The target is a DUF1476 family protein from Acetobacteraceae.

Target sequence: MTQIQTALAADITLHSLEQATAESPRARRNLLIGLWAGRRLGLPEAELPRYALDVMWVDHAEPGDADVIHKLAADFDAAGCCVGDEALRSELTVAQRRAYAETVLHLL

Starting antibody Fv, with heavy (HC) and light (LC) chains each numbered sequentially: VH: QVQLVQSGAEVKKPGASVKVSCKASGYTPVIYLIHWVRQAPGQGLEWMGNILPARGKTNYAEKFKNRVTMTRDTSISTAYMELSRLRSDDTAVYYCARREPYRNRVYWGQGTLVTVSS VL: DIVMTQSPLSLPVTPGEPASISCRSSQNLLSSKGNNRLEWYLQKPGQSPQLLIYKASNRASGVPDRFSGSGSGTDFTLKISRVEAEDVGVYYCFQTLGGTGTFGQGTKVEIK

Backbone model:
């Protein structure tokens, strides 16, 4: 059972997701982009961890950045938000750099 | 698994209002639209409008714009559709539906029969 | 509001034969992102509607490959390559442009 699946079996909190992604730059990146997207979409703070987990699940189901970008693009488009694909890819790059710092480099 | 459970059937007189509820269970993020669709007996589907629960933003079909109000209470995962100044041709089954954008799944409530008769 | 016009409104079919349903919109349904905002739904007798096709030509999950959608802009077609008895019901096109929606009148497909 992966650390992500363990978080699914417990109450979903930001803390539990941060612990579950501590050793995986890719999982941490997906957590970070999910949190950013949820806030930009207007989700309440209480719903952000579950939304971020859904973003992480999309990538876990099939590897590759396209599924994450397509998930976010579909959600922004359906919500009528004006975040375009270029902005999403830029934010994914930011999330990737931060995830690398937080996991591989252990920088806070 | 997502389920949408609607309030029960109602009988109304012309000129009254009706408020139908639609409660979601399962993972139903407030950023996914809830649509309201009605179907008069023996007739086709008619889109009434939608609401984005996260922001309360609505879009109404022009036909209903002056008589419909769509609201939500995100704390209980419930959307509402209120139709005012009812007339006999408002007799229909009223559905709520939730569209998942990425997965392209649509979940429908069981429908609420509203009968308008004198 | 965008008006959606279907033809025919009634379509009696023989099992095993093809069927074709037309949908025309009063406005171009091509979004700024290059997607046709057109869906097809089937409402089988006594059931809630089910999504068949999204973005004019993409089959929803679990929809048999005998269903196909085509068209762009204002003219769209749903085709059933070989109609089966389970395909009876009312077919609707549905536009989703600009966050709004409109159903066509419906096409009742039945076995003759």

Every structure and binding outcome here is a computed prediction, and nothing has been measured.

## Candidate 1

Problem: HC Y32, in CDR-H1, hydrogen-bonds to target K71 and D75. What does Y32F do?

Solution: It is predicted to impair binding. F32 only grazes D75, probably because it lacks the hydroxyl that suits these charged partners. Y32 stays.

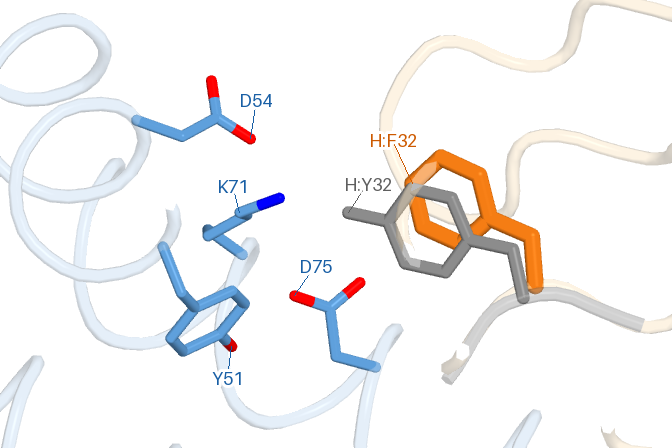
HC Y32F near target K71 and D75, with the old side chain gray, the new one orange and target residues blue. Only one of the repeated predictions is pictured each time, with dashes for its possible hydrogen bonds; the description keeps to bonds found in a majority of the models.

## Candidate 2

Problem: HC A54, in CDR-H2, brushes target loop residue G42. How does A54P fare?

Solution: The modelled interface improves, making this the best design so far. P54 rests against target L43, and the pose shifts: HC Y27 gains a hydrogen bond to target D54, while HC Y32 loses its bond to K71. Either the nonpolar contact or the repositioning could be responsible.

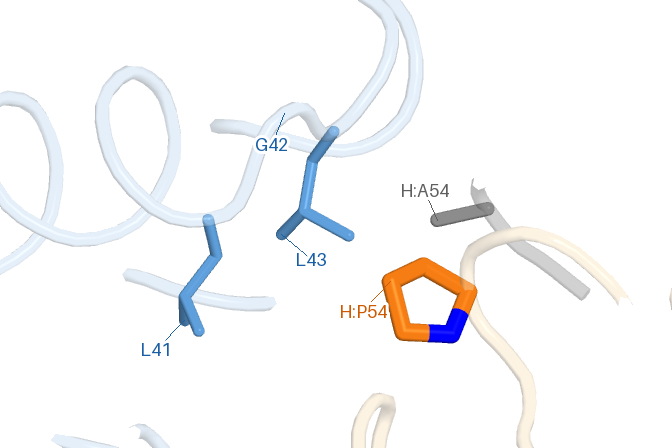
HC A54P beside target L41, G42 and L43.

## Candidate 3

Problem: HC P101, in CDR-H3, sits against target A74 and A78. What follows from P101V?

Solution: Predicted binding is about the same, so P101 stays. Valine touches both alanines too, suggesting that either compact nonpolar side chain suits this helical surface.

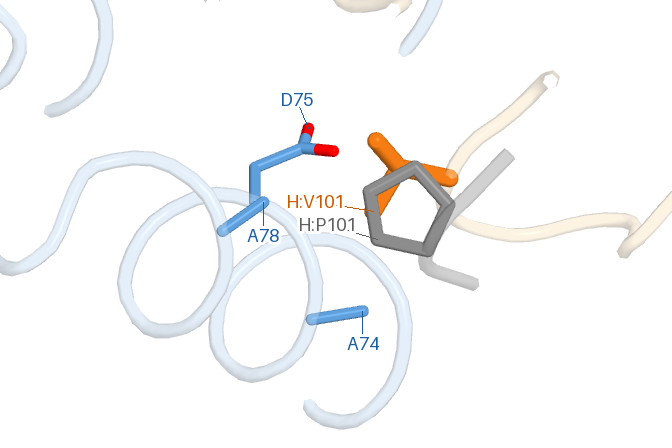
HC P101V with target A74, D75 and A78.

## Candidate 4

Problem: HC R103, in CDR-H3, initially paired with target D54 but now just skims V58. What about R103S?

Solution: The edit is expected to help and is carried forward. S103 has no stable contact, but HC I31 gains one with target L43, and HC P54 with L41. Removing a long, unpaired charged side chain may let the other loops settle.

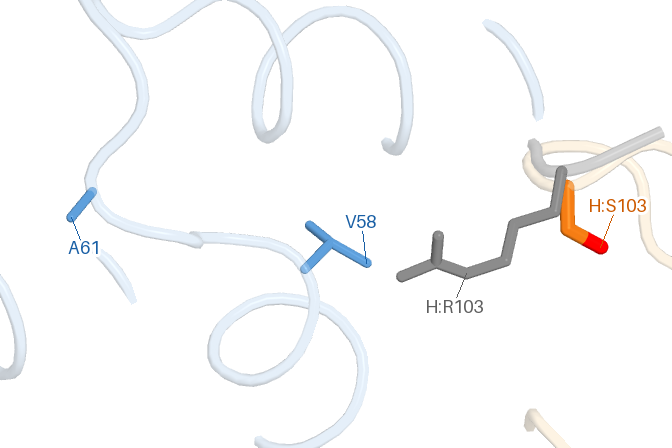
HC R103S near target V58 and A61.

## Candidate 5

Problem: HC Y102, in CDR-H3, lies against target V58, H70 and K71. What does Y102E do?

Solution: It is predicted to be severely damaging, and Y102 stays. E102 still touches H70 and K71, adding a backbone hydrogen bond to H70, but loses V58. A carboxylate probably cannot replace the ring's broad packing, even beside a lysine.

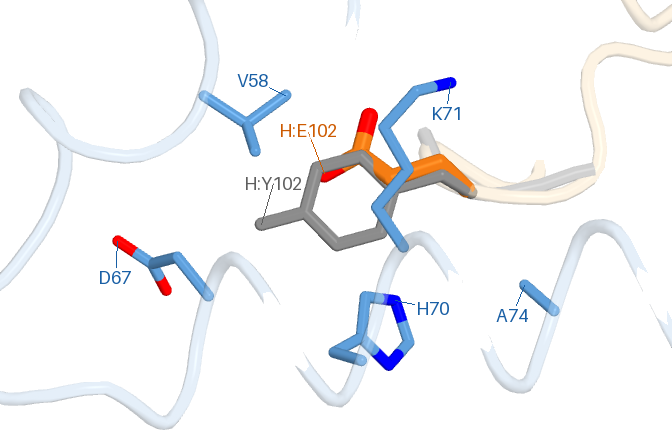
HC Y102E with target V58, H70 and K71.

## Candidate 6

Problem: HC R55, in CDR-H2, once bonded to the backbone of target L41 but now has no lasting partner. How does R55I fare?

Solution: This is a better predicted binder and becomes the best design so far. I55 meets target L43, while HC L52 and K57 gain contacts with target A79. A hydrophobic side chain likely suits the leucine better than a charged one.

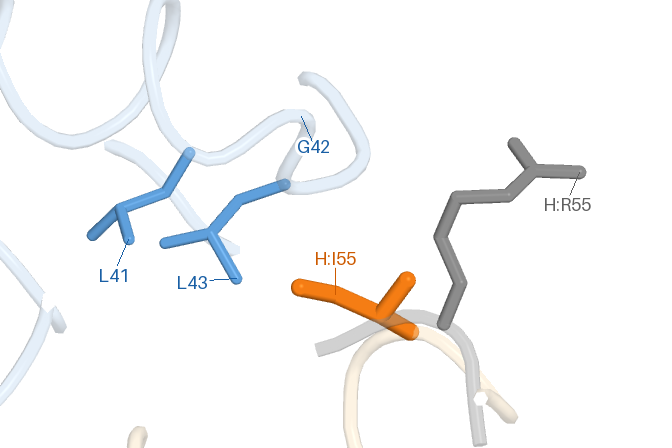
HC R55I beside target L41, G42 and L43.

## Candidate 7

Problem: HC K57, in CDR-H2, hydrogen-bonds to the backbone of target A79. What does K57R change?

Solution: It is predicted to be tolerated, without clear gain, so K57 stays. Arginine makes the same bond, suggesting that either long donor serves.

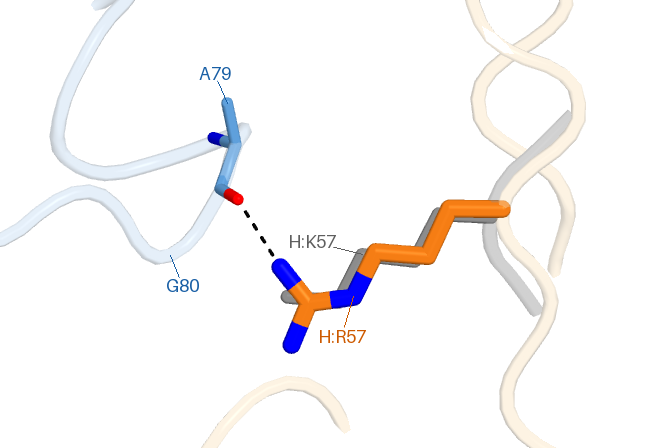
HC K57R near target A79 and G80.

## Candidate 8

Problem: HC Y27 hydrogen-bonds to target D54, and HC I31 touches L41, Y51 and D75. HC L52 and K57 both engage A79. What happens with Y27G, I31K, L52G and K57Y together?

Solution: The modelled interface deteriorates sharply, and the set is dropped. No reliable pose emerges. Stripping two side chains and putting charge near L41 are plausible causes, but no edit can be singled out.

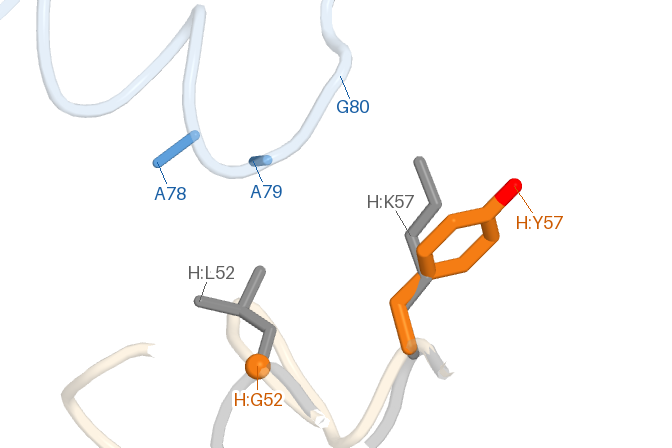
HC K57Y and L52G, overlaid on the earlier design's pose, with target A78, A79 and G80.

## Candidate 9

Problem: In CDR-H1, HC T28 and V30 make backbone hydrogen bonds to target R50 and D54, respectively. V30 also touches L43, R50 and Y51, HC I31 touches L41, Y51 and D75, and HC L33 grazes A78. How do T28V, V30Q, I31T and L33I fare?

Solution: Together they are expected to hurt badly and are discarded. The binder's placement becomes uncertain. Polar side chains at HC 30 and 31 may suit the leucines poorly, though neither edit is isolated.

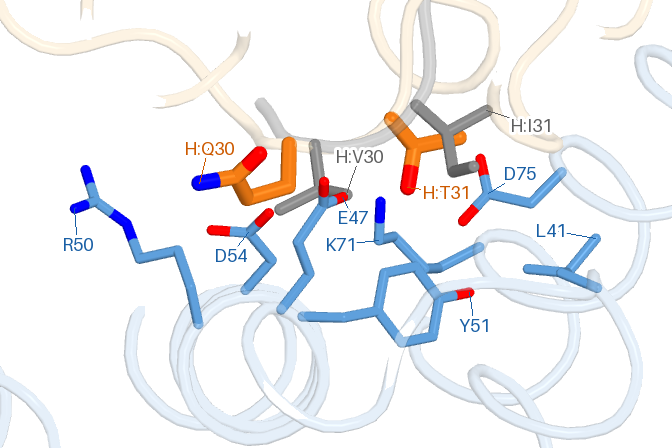
HC V30Q and I31T with target L41, R50, Y51, D54 and D75.

## Candidate 10

Problem: HC I31 nestles against target L41, Y51 and D75. What does I31Y alone do?

Solution: It gives a much poorer predicted binder, so I31 stays. Tyrosine keeps those partners and adds L43 and A79, so the contacts do not explain the loss. The ring may be too bulky here.

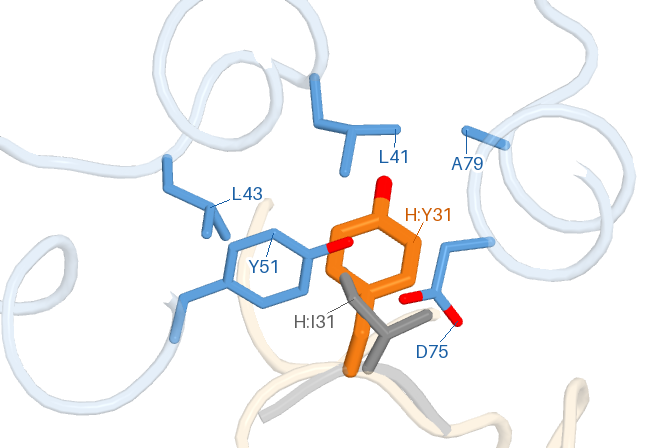
HC I31Y among target L41, L43, Y51, D75 and A79.

## Candidate 11

Problem: HC T28 bonds through its backbone to target R50, HC I31 touches L41, Y51 and D75, HC L52 touches A79, and HC Y102 covers V58, H70 and K71. What follows from T28S, I31L, L52F and Y102S?

Solution: They are predicted to impair binding greatly and are not kept. The pose changes: HC L31 meets target A20 and H60, HC F52 meets L53, M56, W57 and H60, and HC S28 and S102 have no stable partners. Altering several anchors at once probably undermines the original fit.

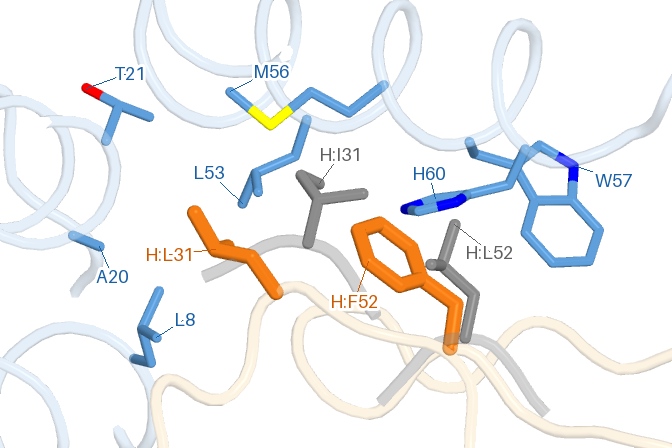
HC I31L and L52F near target A20, L53, M56, W57 and H60, with the old binder overlaid on the new pose.

## Candidate 12

Problem: HC Y27 hydrogen-bonds to target D54, HC P54 touches L43, HC K57 bonds to the A79 backbone, and HC R99, in CDR-H3, has no regular partner. What do Y27W, P54A, K57R and R99Y do?

Solution: The combination is predicted to be advantageous, and all four edits are kept. HC R57 bonds to the backbones of target A78 and A79 and leans on A79. HC W27 and A54 touch the target only lightly, and Y99 has no lasting contact. The extra bond may contribute, but K57R alone was neutral, so the cause remains unresolved.

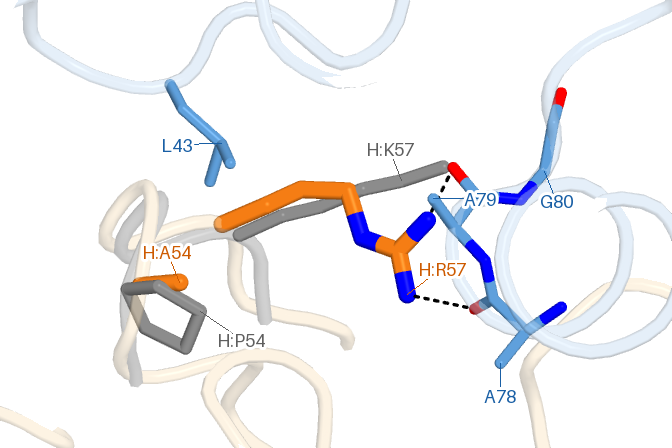
HC K57R and P54A with target L43, A78, A79 and G80.

## Candidate 13

Problem: HC L52, in CDR-H2, rests on target A79. How does L52F alone fare?

Solution: The modelled interface deteriorates markedly, and L52 stays. F52 still touches A79, and HC W27 gains contact with target D54, so the contacts offer no explanation. The larger, rigid ring may fit poorly.

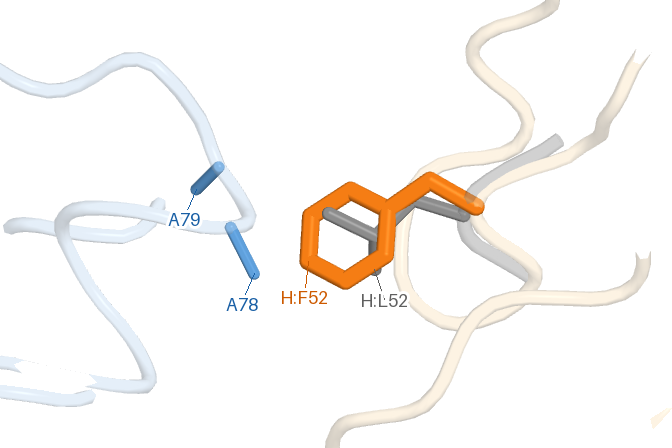
HC L52F beside target A78 and A79.

## Candidate 14

Problem: HC V30 engages target L43, R50, Y51 and D54, and HC A54 brushes L43 and P44. HC R57 and P101 share A78, also touching A79 and A74, respectively. What about V30I, A54Y, R57Y and P101A?

Solution: This is a far poorer predicted binder, with no dependable pose, and is set aside. Added bulk near L43 or the loss of arginine's donors could matter, but the effects cannot be separated.

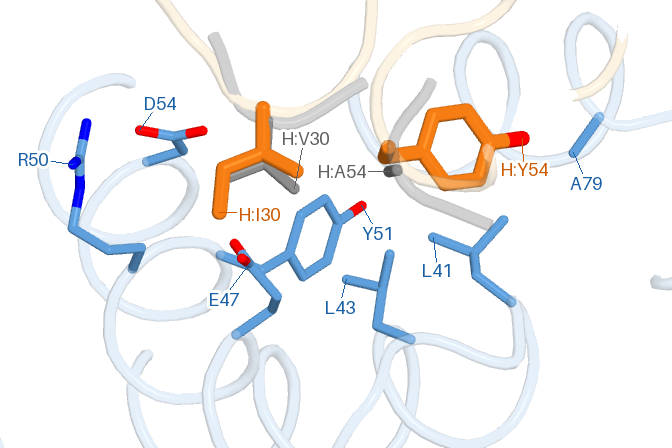
HC V30I and A54Y with target L41, L43, R50, Y51 and D54.

## Candidate 15

Problem: HC V30 and I31 cover target L41, L43, R50, Y51, D54 and D75, and HC R57 bonds to A78 and A79. LC R37, in CDR-L1, forms a salt bridge with target D77. What do HC V30P, I31L and R57F do alongside LC R37P?

Solution: They are expected to hurt considerably and are not adopted. HC P30 loses target L43 and the backbone bond to D54, as expected for a residue with no amide hydrogen. HC L31 loses Y51, HC F57 only skims A79, and the LC salt bridge disappears. These losses probably add up.

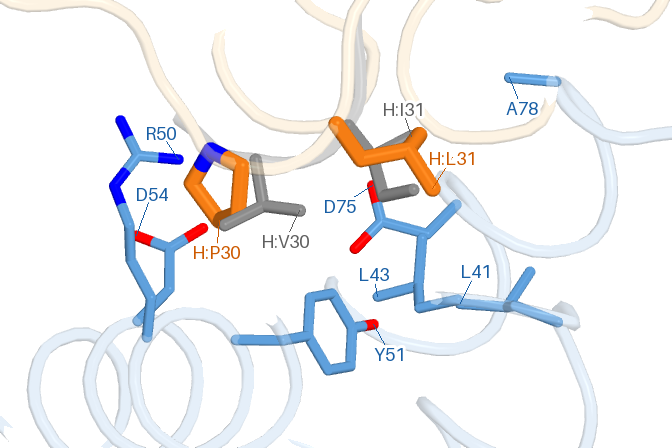
HC V30P and I31L with target L41, L43, R50, Y51, D54 and D75.

## The final design

Candidate 12 is best overall, a far better predicted binder than the start, with a confidently modelled interface. It carries HC Y27W, R55I, K57R, R99Y and R103S, with HC 54 back to alanine.

Final sequence: VH: QVQLVQSGAEVKKPGASVKVSCKASGWTPVIYLIHWVRQAPGQGLEWMGNILPAIGRTNYAEKFKNRVTMTRDTSISTAYMELSRLRSDDTAVYYCARYEPYSNRVYWGQGTLVTVSS VL: DIVMTQSPLSLPVTPGEPASISCRSSQNLLSSKGNNRLEWYLQKPGQSPQLLIYKASNRASGVPDRFSGSGSGTDFTLKISRVEAEDVGVYYCFQTLGGTGTFGQGTKVEIK

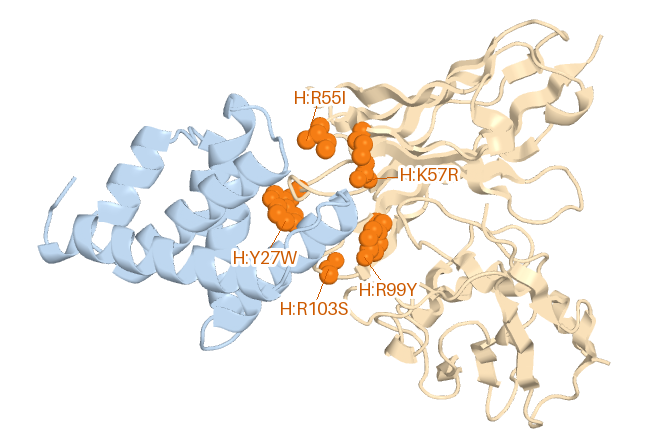
The final complex, with the target pale blue, the binder pale orange and side chains that differ from the start as orange spheres.

## What this target wants

The predictions favor medium-sized aliphatic side chains, HC V30, I31 and I55, over the target's L41, L43 and Y51 patch, with backbone hydrogen bonds from HC 28 and 30 to target R50 and D54. Target A74, A78 and A79 suit leucine at HC 52, proline or valine at HC 101, and a long donor, arginine or lysine, at HC 57. Tyrosine at HC 102 covers target V58, H70 and K71, while LC R37 pairs with D77, although its contribution is never isolated.

The predictions disfavor aromatic rings at HC 31 and 52, glutamate at HC 102, unpartnered arginines at HC 55 and 103 and, at least in the starting pose, removing the hydroxyl of HC Y32. Extra contacts alone do not ensure better predicted binding.